# Changing a helical minibinder against a bacterial protein

The target is a transcription factor zinc-finger domain-containing protein from an Omnitrophica bacterium.

Target sequence: MMKHKLNCPKCSHPLDVAIEGECEVDVCPSCRGIWVDLAEEKEVLQIQPQVFSVDELRKLRSVYEPLGKTEPARYVPCPLCHEMMNRRVWGKHSGVVVDKCSKHGTWYDEGEIEKIREYISVGGIEFEKLRLTERGLNDVNSKLVTEIGRVDRKIDSAYMRARLFSLMGF

Starting design: SELVRLFREKIRLYELRLRALETQLAFLLREIRRKRARGDDGGAAEDEEKVARASAEIYRTRQARERTRRALRAALQ

Modelled complex:
Amino acid sequence: MMKHKLNCPKCSHPLDVAIEGECEVDVCPSCRGIWVDLAEEKEVLQIQPQVFSVDELRKLRSVYEPLGKTEPARYVPCPLCHEMMNRRVWGKHSGVVVDKCSKHGTWYDEGEIEKIREYISVGGIEFEKLRLTERGLNDVNSKLVTEIGRVDRKIDSAYMRARLFSLMGF
Amino acid sequence: SELVRLFREKIRLYELRLRALETQLAFLLREIRRKRARGDDGGAAEDEEKVARASAEIYRTRQARERTRRALRAALQ
């Protein structure tokens, strides 16, 4: 939209725009990390086998001399809004930790997109649909609350009948 | 009696709910350990908030079960 001049959140080097298919991504020529906009994330992660061709990655490296590598901070700022991003495991069980801005996108270190694609290709998303998920447990809890409500209504009815019976017996 | 059966049914439903909540709590605590071991502190912090909510619900459910147990005892007299 407006941030044409994004910088790598880890090494401050200007990011280069790269195109793979119909997706634009921003690549750091120094650390080879990749910024993917929120709107493009779903499509980029489903492209196989790689987001970029080997030739595109080679071109980016051949144009830029690395500025030196800085050890990554535990938390790094979003390239667009500069708020500290959250480190999250992609999915629930992929084993790949990414840096995510909930509003703008995700930063992937070198090689992480390929690892996530592999996780997806071997049914990792289907694994996360196991019935003992957090959503499944919330479902069980919700159903039990509903059942308790039904029993409470029956108890209220039973009290009303018992009160009427007592009044009639006197 | 009808009230005795209903109170027993309600107590059983609370016991099932406590089992579900305690299972959810155990799952969240395991996920927090895994997330922190992998450096996913943001995901762990979200799960810690859910732990606090589940713990509060467990406490309230135990209190409600005890109130129902007292009502059952009164109905048996």

The 77-residue binder has two helices, the first lying along a target helix from E134 to R161. Binder L3, L6, F7, L13 and L16 supply nonpolar packing, while E2, K10 and K50 form salt bridges with target R161, D152 and E134, respectively. All structures and binding outcomes here are computer predictions, not measurements.

Below, residues numbered above 100 are the target's, and the rest are the binder's unless marked. Each design is built from and compared with the working design, the best so far.

## E2Y/D41K

Is E2Y/D41K predicted to bind better than the working design?

Result: No, they are on par, and the starting design stays. Y2 trades the R161 salt bridge for packing on A158, suggesting that the bridge is replaceable. Position 41 stays off the interface.

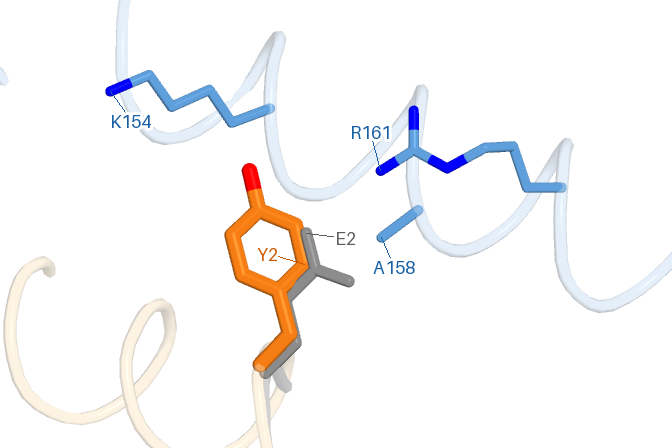
E2Y near target K154, A158 and R161, with the old side chain gray, the new one orange and target residues blue. Here and below, any dashes link polar atoms that lie close in one sampled model; the description keeps to bonds found in a majority of the models.

## L6M/L16K/R38P

How does L6M/L16K/R38P look for binding?

Result: Poor; predicted binding deteriorates, and the changes are dropped. M6 keeps K154 and I155 but loses V151, while K16 still touches L144. The binder shifts, breaking the K50–E134 salt bridge. P38 makes no steady contact, though proline could disturb the first helix.

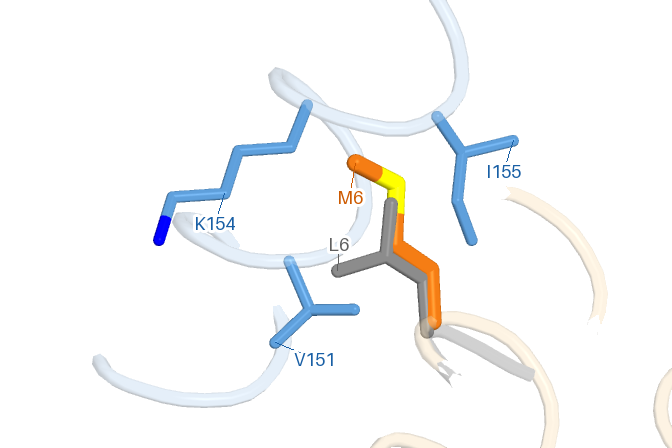
L6M near target V151, K154 and I155.

## L3F/L16R

Is L3F/L16R expected to increase affinity?

Result: No; little difference is expected, so the working design stands. F3 covers A158 and Y159 as leucine does. R16 retains the L144 contact, plausibly through the nonpolar stem of its side chain.

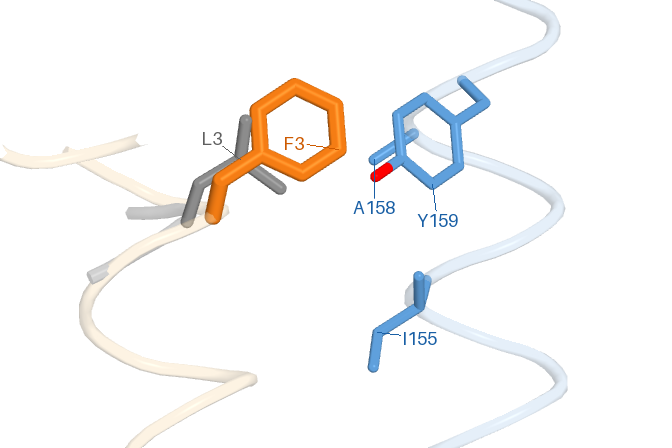
L3F beside target I155, A158 and Y159.

## R17F/F27R/E46Y

Does R17F/F27R/E46Y make a better binder in the model?

Result: No, a poorer one, which is set aside. F17 adds N141 to arginine's contacts with L144 and V145. Where F27 only grazes the target, R27 hydrogen-bonds to the L132 backbone and lies against T133, E134 and L137. Y46 stays clear. Although L21 loses N141, these contacts do not readily explain the decline.

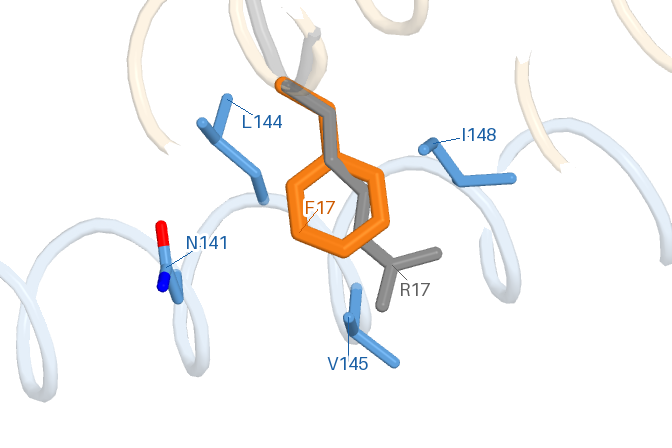
R17F with target N141, L144, V145 and I148.

## L13E/R38E/E46M

What is the binding outlook for L13E/R38E/E46M?

Result: Very poor; predicted binding falls sharply, and the design is discarded. No reliable complex emerges. L13, the only one of the three at the interface, normally rests on E147 and I148. A negative charge there would plausibly suit neither the acidic nor the nonpolar neighbor.

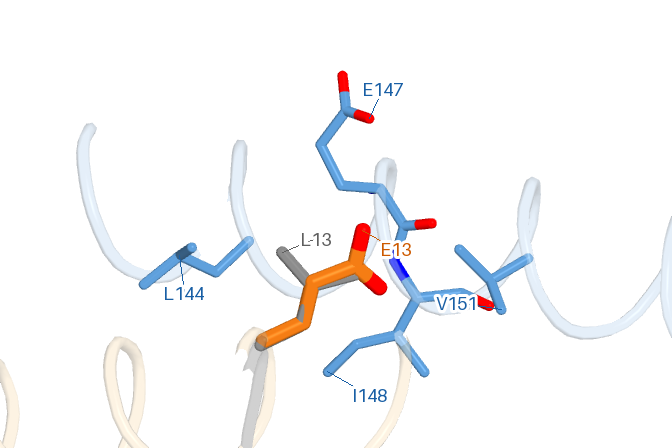
L13E overlaid on the earlier pose, near target L144, E147, I148 and V151.

## L6I/L13Y

Should L6I/L13Y raise the computed affinity?

Result: No; a large decrease is expected, and neither change is kept. The model cannot place this binder with confidence. Isoleucine's branching may fit poorly against V151, K154 and I155, or tyrosine may crowd E147 and I148.

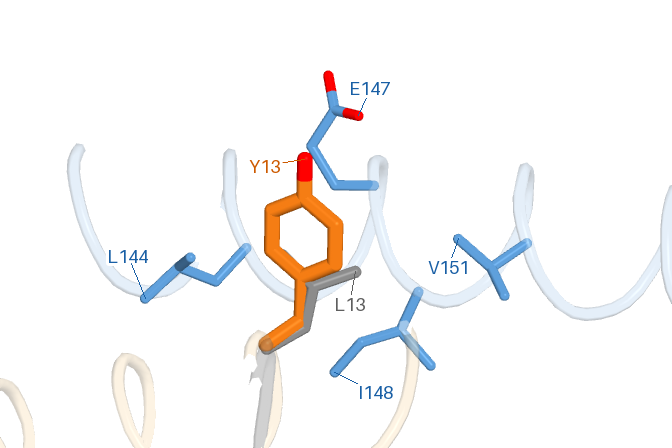
L13Y overlaid on the earlier pose, near target L144, E147, I148 and V151.

## F7A/T23S/E46D

Is the F7A/T23S/E46D version a better predicted binder?

Result: No, it is poorer and is left behind. A7 no longer reaches I155 or Y159, S23 loses L137, and L3 also slips off Y159. Trimming both side chains probably costs nonpolar packing, although F27 now settles on L137. Position 46 remains out of contact.

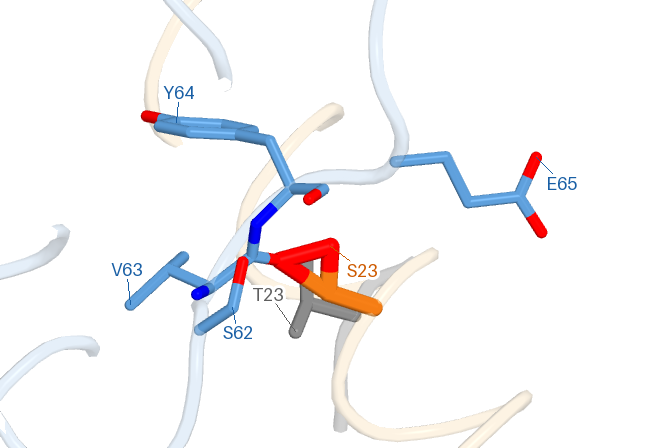
T23S with target S62, V63, Y64 and E65.

## K10M/Y14F/D41E

How does binding look with K10M/Y14F/D41E?

Result: Far weaker in the prediction, so the working design stays. The placement is too uncertain to assign contacts. Methionine cannot reproduce K10's salt bridge with D152, a plausible cause. However, position 14, which lies on I148, also loses its hydroxyl, and the noncontacting position 41 changes too.

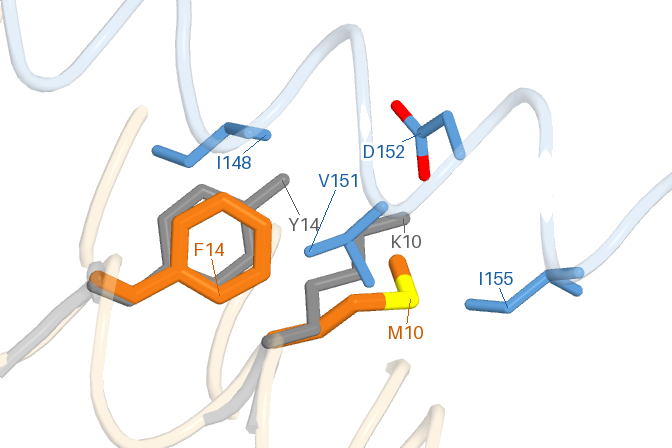
K10M and Y14F overlaid on the earlier pose, near target I148, V151, D152 and I155.

## L6M/E9K

Is higher affinity expected from L6M/E9K?

Result: No; a decrease is expected, and the pair is dropped. M6 keeps all three of leucine's partners, and K9 adds a salt bridge with E147 while still touching V151. The binder shifts, but the contacts leave the loss unexplained.

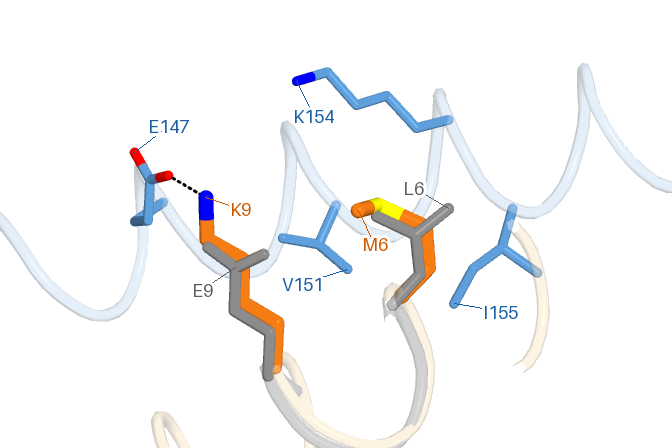
L6M and E9K with target E147, V151, K154 and I155.

## L21A/K50F

Does the model favor L21A/K50F over the working design?

Result: No, it predicts poorer binding, so neither change stays. A21 gives up N141 and only brushes L137. F50 touches E134 but cannot pair with its charge. The T23–L137 contact and Q24–N138 hydrogen bond also disappear, suggesting a looser hold here despite a new R17–N141 hydrogen bond.

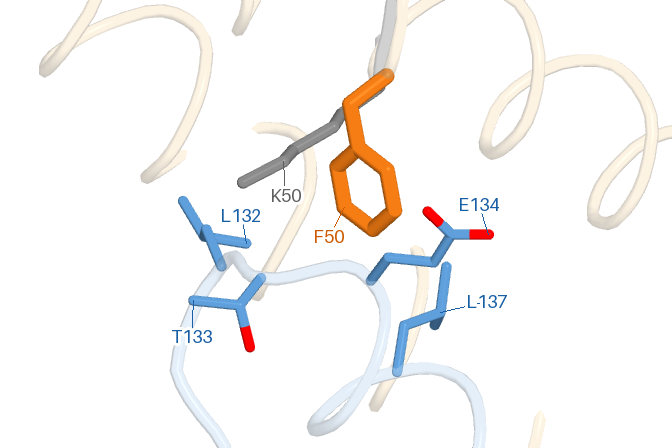
K50F near target L132, T133, E134 and L137.

## L3F/R17T/Q24L

How does L3F/R17T/Q24L fare for binding?

Result: Poorly; computed binding weakens, and the set is dropped. F3 keeps A158 and Y159, and L24 exchanges the N138 hydrogen bond for packing on E134 and L137. The short T17 loses arginine's packing on L144 and V145 and merely skims the target, a possible source of the decline.

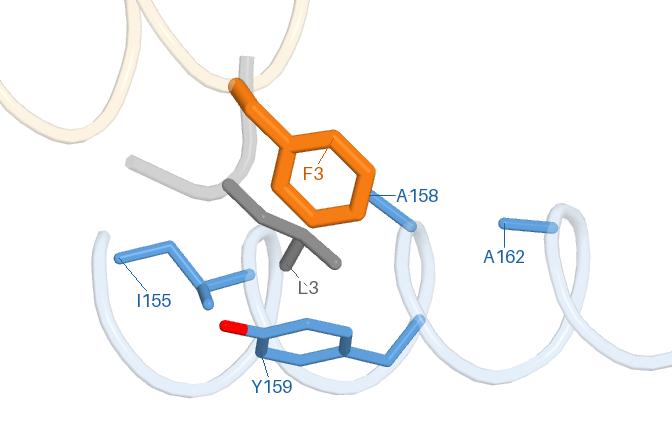
L3F with target I155, A158, Y159 and A162.

## E2S/L13M

Is E2S/L13M expected to strengthen binding?

Result: No; weaker binding is expected, and the working design remains. S2 loses the R161 salt bridge without gaining tyrosine's substitute packing. M13 reaches L144 and V151 as well as E147 and I148, but a wider reach need not mean a better fit. Either change could be responsible.

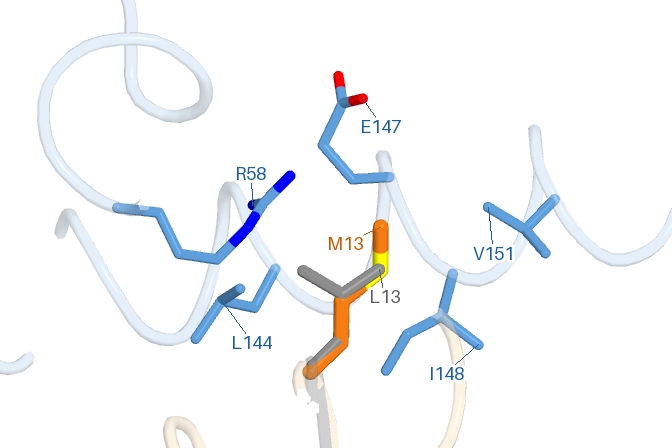
L13M with target R58, L144, E147, I148 and V151.

## L13G/F27M

Is L13G/F27M predicted to be the better binder?

Result: No, it is far poorer and is discarded. The model finds no dependable binding arrangement. Glycine removes the side chain resting on E147 and I148 and tends to destabilize helices. That seems a likelier cause than replacing F27, which only brushes L132 and E134.

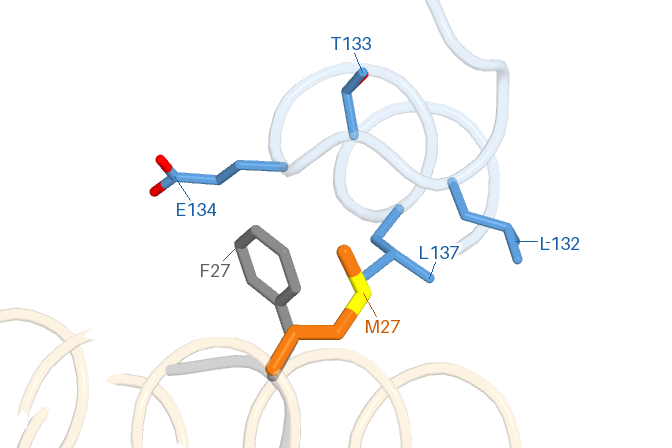
F27M overlaid on the earlier pose, near target L132, T133, E134 and L137.

## Y14L/L25R

How does Y14L/L25R look for binding?

Result: Promising; predicted binding improves, and this becomes the working design. L14 keeps tyrosine's contact with I148, while position 25 stays off the target. As the binder shifts, R17 reaches I148, K10 rests against D152 and Q24 hydrogen-bonds to N141. The smaller leucine may let the helices settle together, though R25 could contribute indirectly.

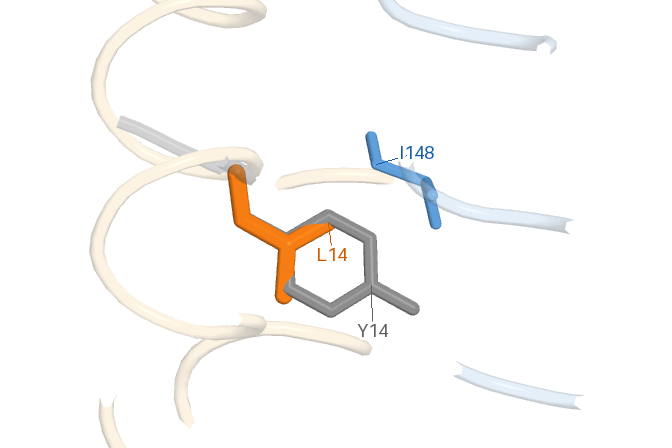
Y14L beside target I148.

## R19E/T23I/L28S

Is R19E/T23I/L28S expected to increase affinity?

Result: No; about the same affinity is expected, so Y14L/L25R remains the working design. E19 gains contact with target R58, and I23 sits on F127 and L137 where threonine only grazes L137. S28 loses a faint contact with E134, and R17 leaves I148. Gains and losses may cancel.

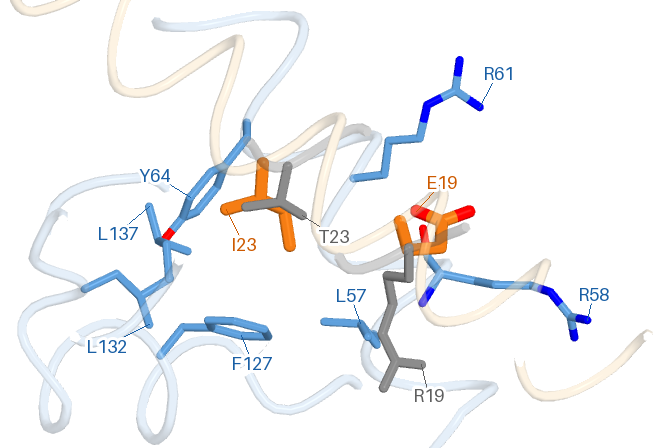
T23I and R19E with target L57, R58, R61, Y64, F127, L132 and L137.

## L3F/R19I/A20V

Does L3F/R19I/A20V give a better predicted binder?

Result: Yes, and all three changes join the working design. F3 again keeps A158 and Y159. Unlike R19, I19 meets the target, at Y119 and F127. V20 turns alanine's glancing contacts into packing on F127, N141 and L144. E9 gains a salt bridge with R150, and R17 replaces Q24 in hydrogen-bonding to N141. The added nonpolar packing plausibly helps, but no change is tested alone.

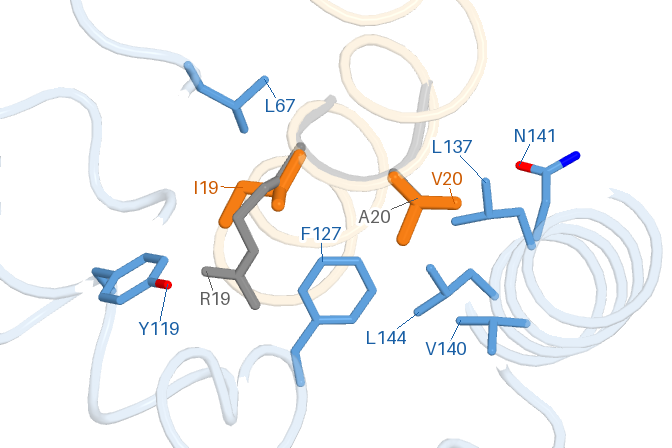
R19I and A20V with target L67, Y119, F127, L137, V140, N141 and L144.

## Q24L/A71L

What is the binding outlook for Q24L/A71L?

Result: Promising; computed binding improves, and both changes are kept. L24 gives up glutamine's hydrogen bonds to N138 and the L137 backbone, packing instead on E134 and L137. V20 also reaches L137, while L71 on the second helix just brushes Y159. Q24L also appears in the weaker L3F/R17T/Q24L design, so any benefit may depend on its surroundings, including an intact R17.

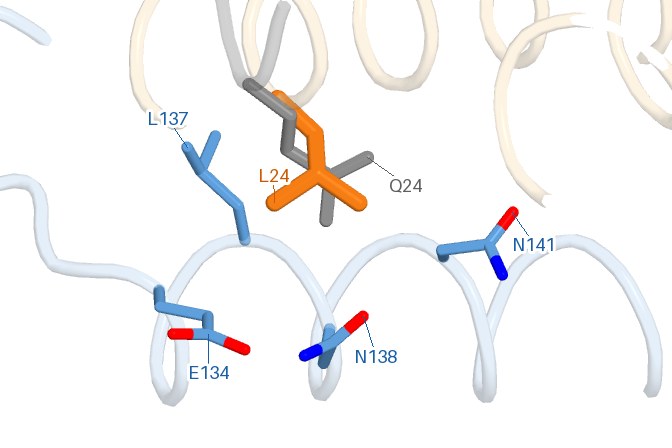
Q24L with target E134, L137, N138 and N141.

## The best design

The best design carries L3F/Y14L/R19I/A20V/Q24L/L25R/A71L and is predicted to bind far better than the start. In its confidently modelled interface, T23, F27 and R30 also rest on target loop residue Y64, while I19 is no longer among the main contacts.

Final sequence: SEFVRLFREKIRLLELRLIVLETLRAFLLREIRRKRARGDDGGAAEDEEKVARASAEIYRTRQARERTRRLLRAALQ

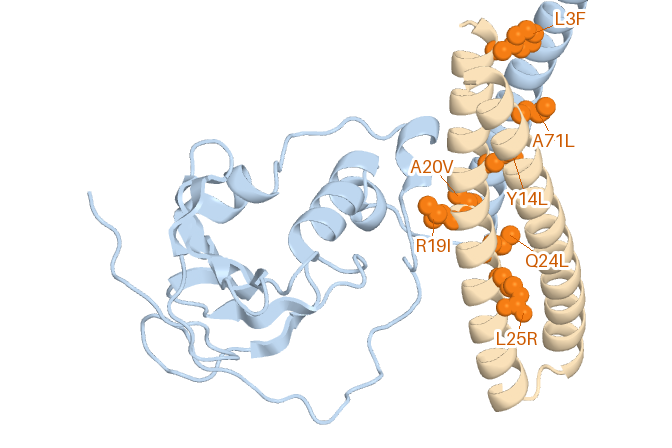
The whole final complex, with the target pale blue, the binder pale orange and side chains that differ from the start as orange spheres.

## What this target wants

The predictions favor a continuous, largely nonpolar stripe along the binder's first helix. It runs from phenylalanine or leucine at 3 against A158 and Y159, through L6 and F7 on I155, L13 and L14 on I148, and L16 on L144, to V20 and L24 on L137. Long or charged side chains flank it: R17 packs on L144 and V145 and hydrogen-bonds to N141, K10 pairs with D152, K50 with E134, and E9 with R150. The E2–R161 bridge appears more negotiable.

The predictions argue most consistently against replacing L13, since designs with glutamate, tyrosine, methionine or glycine there all fare worse. They also discourage replacing L6 or R17, shrinking F7, L21 or T23, and removing the charge at 10 or 50. Because every design combines changes, these preferences remain inferences, and extra contacts alone do not ensure better predicted binding.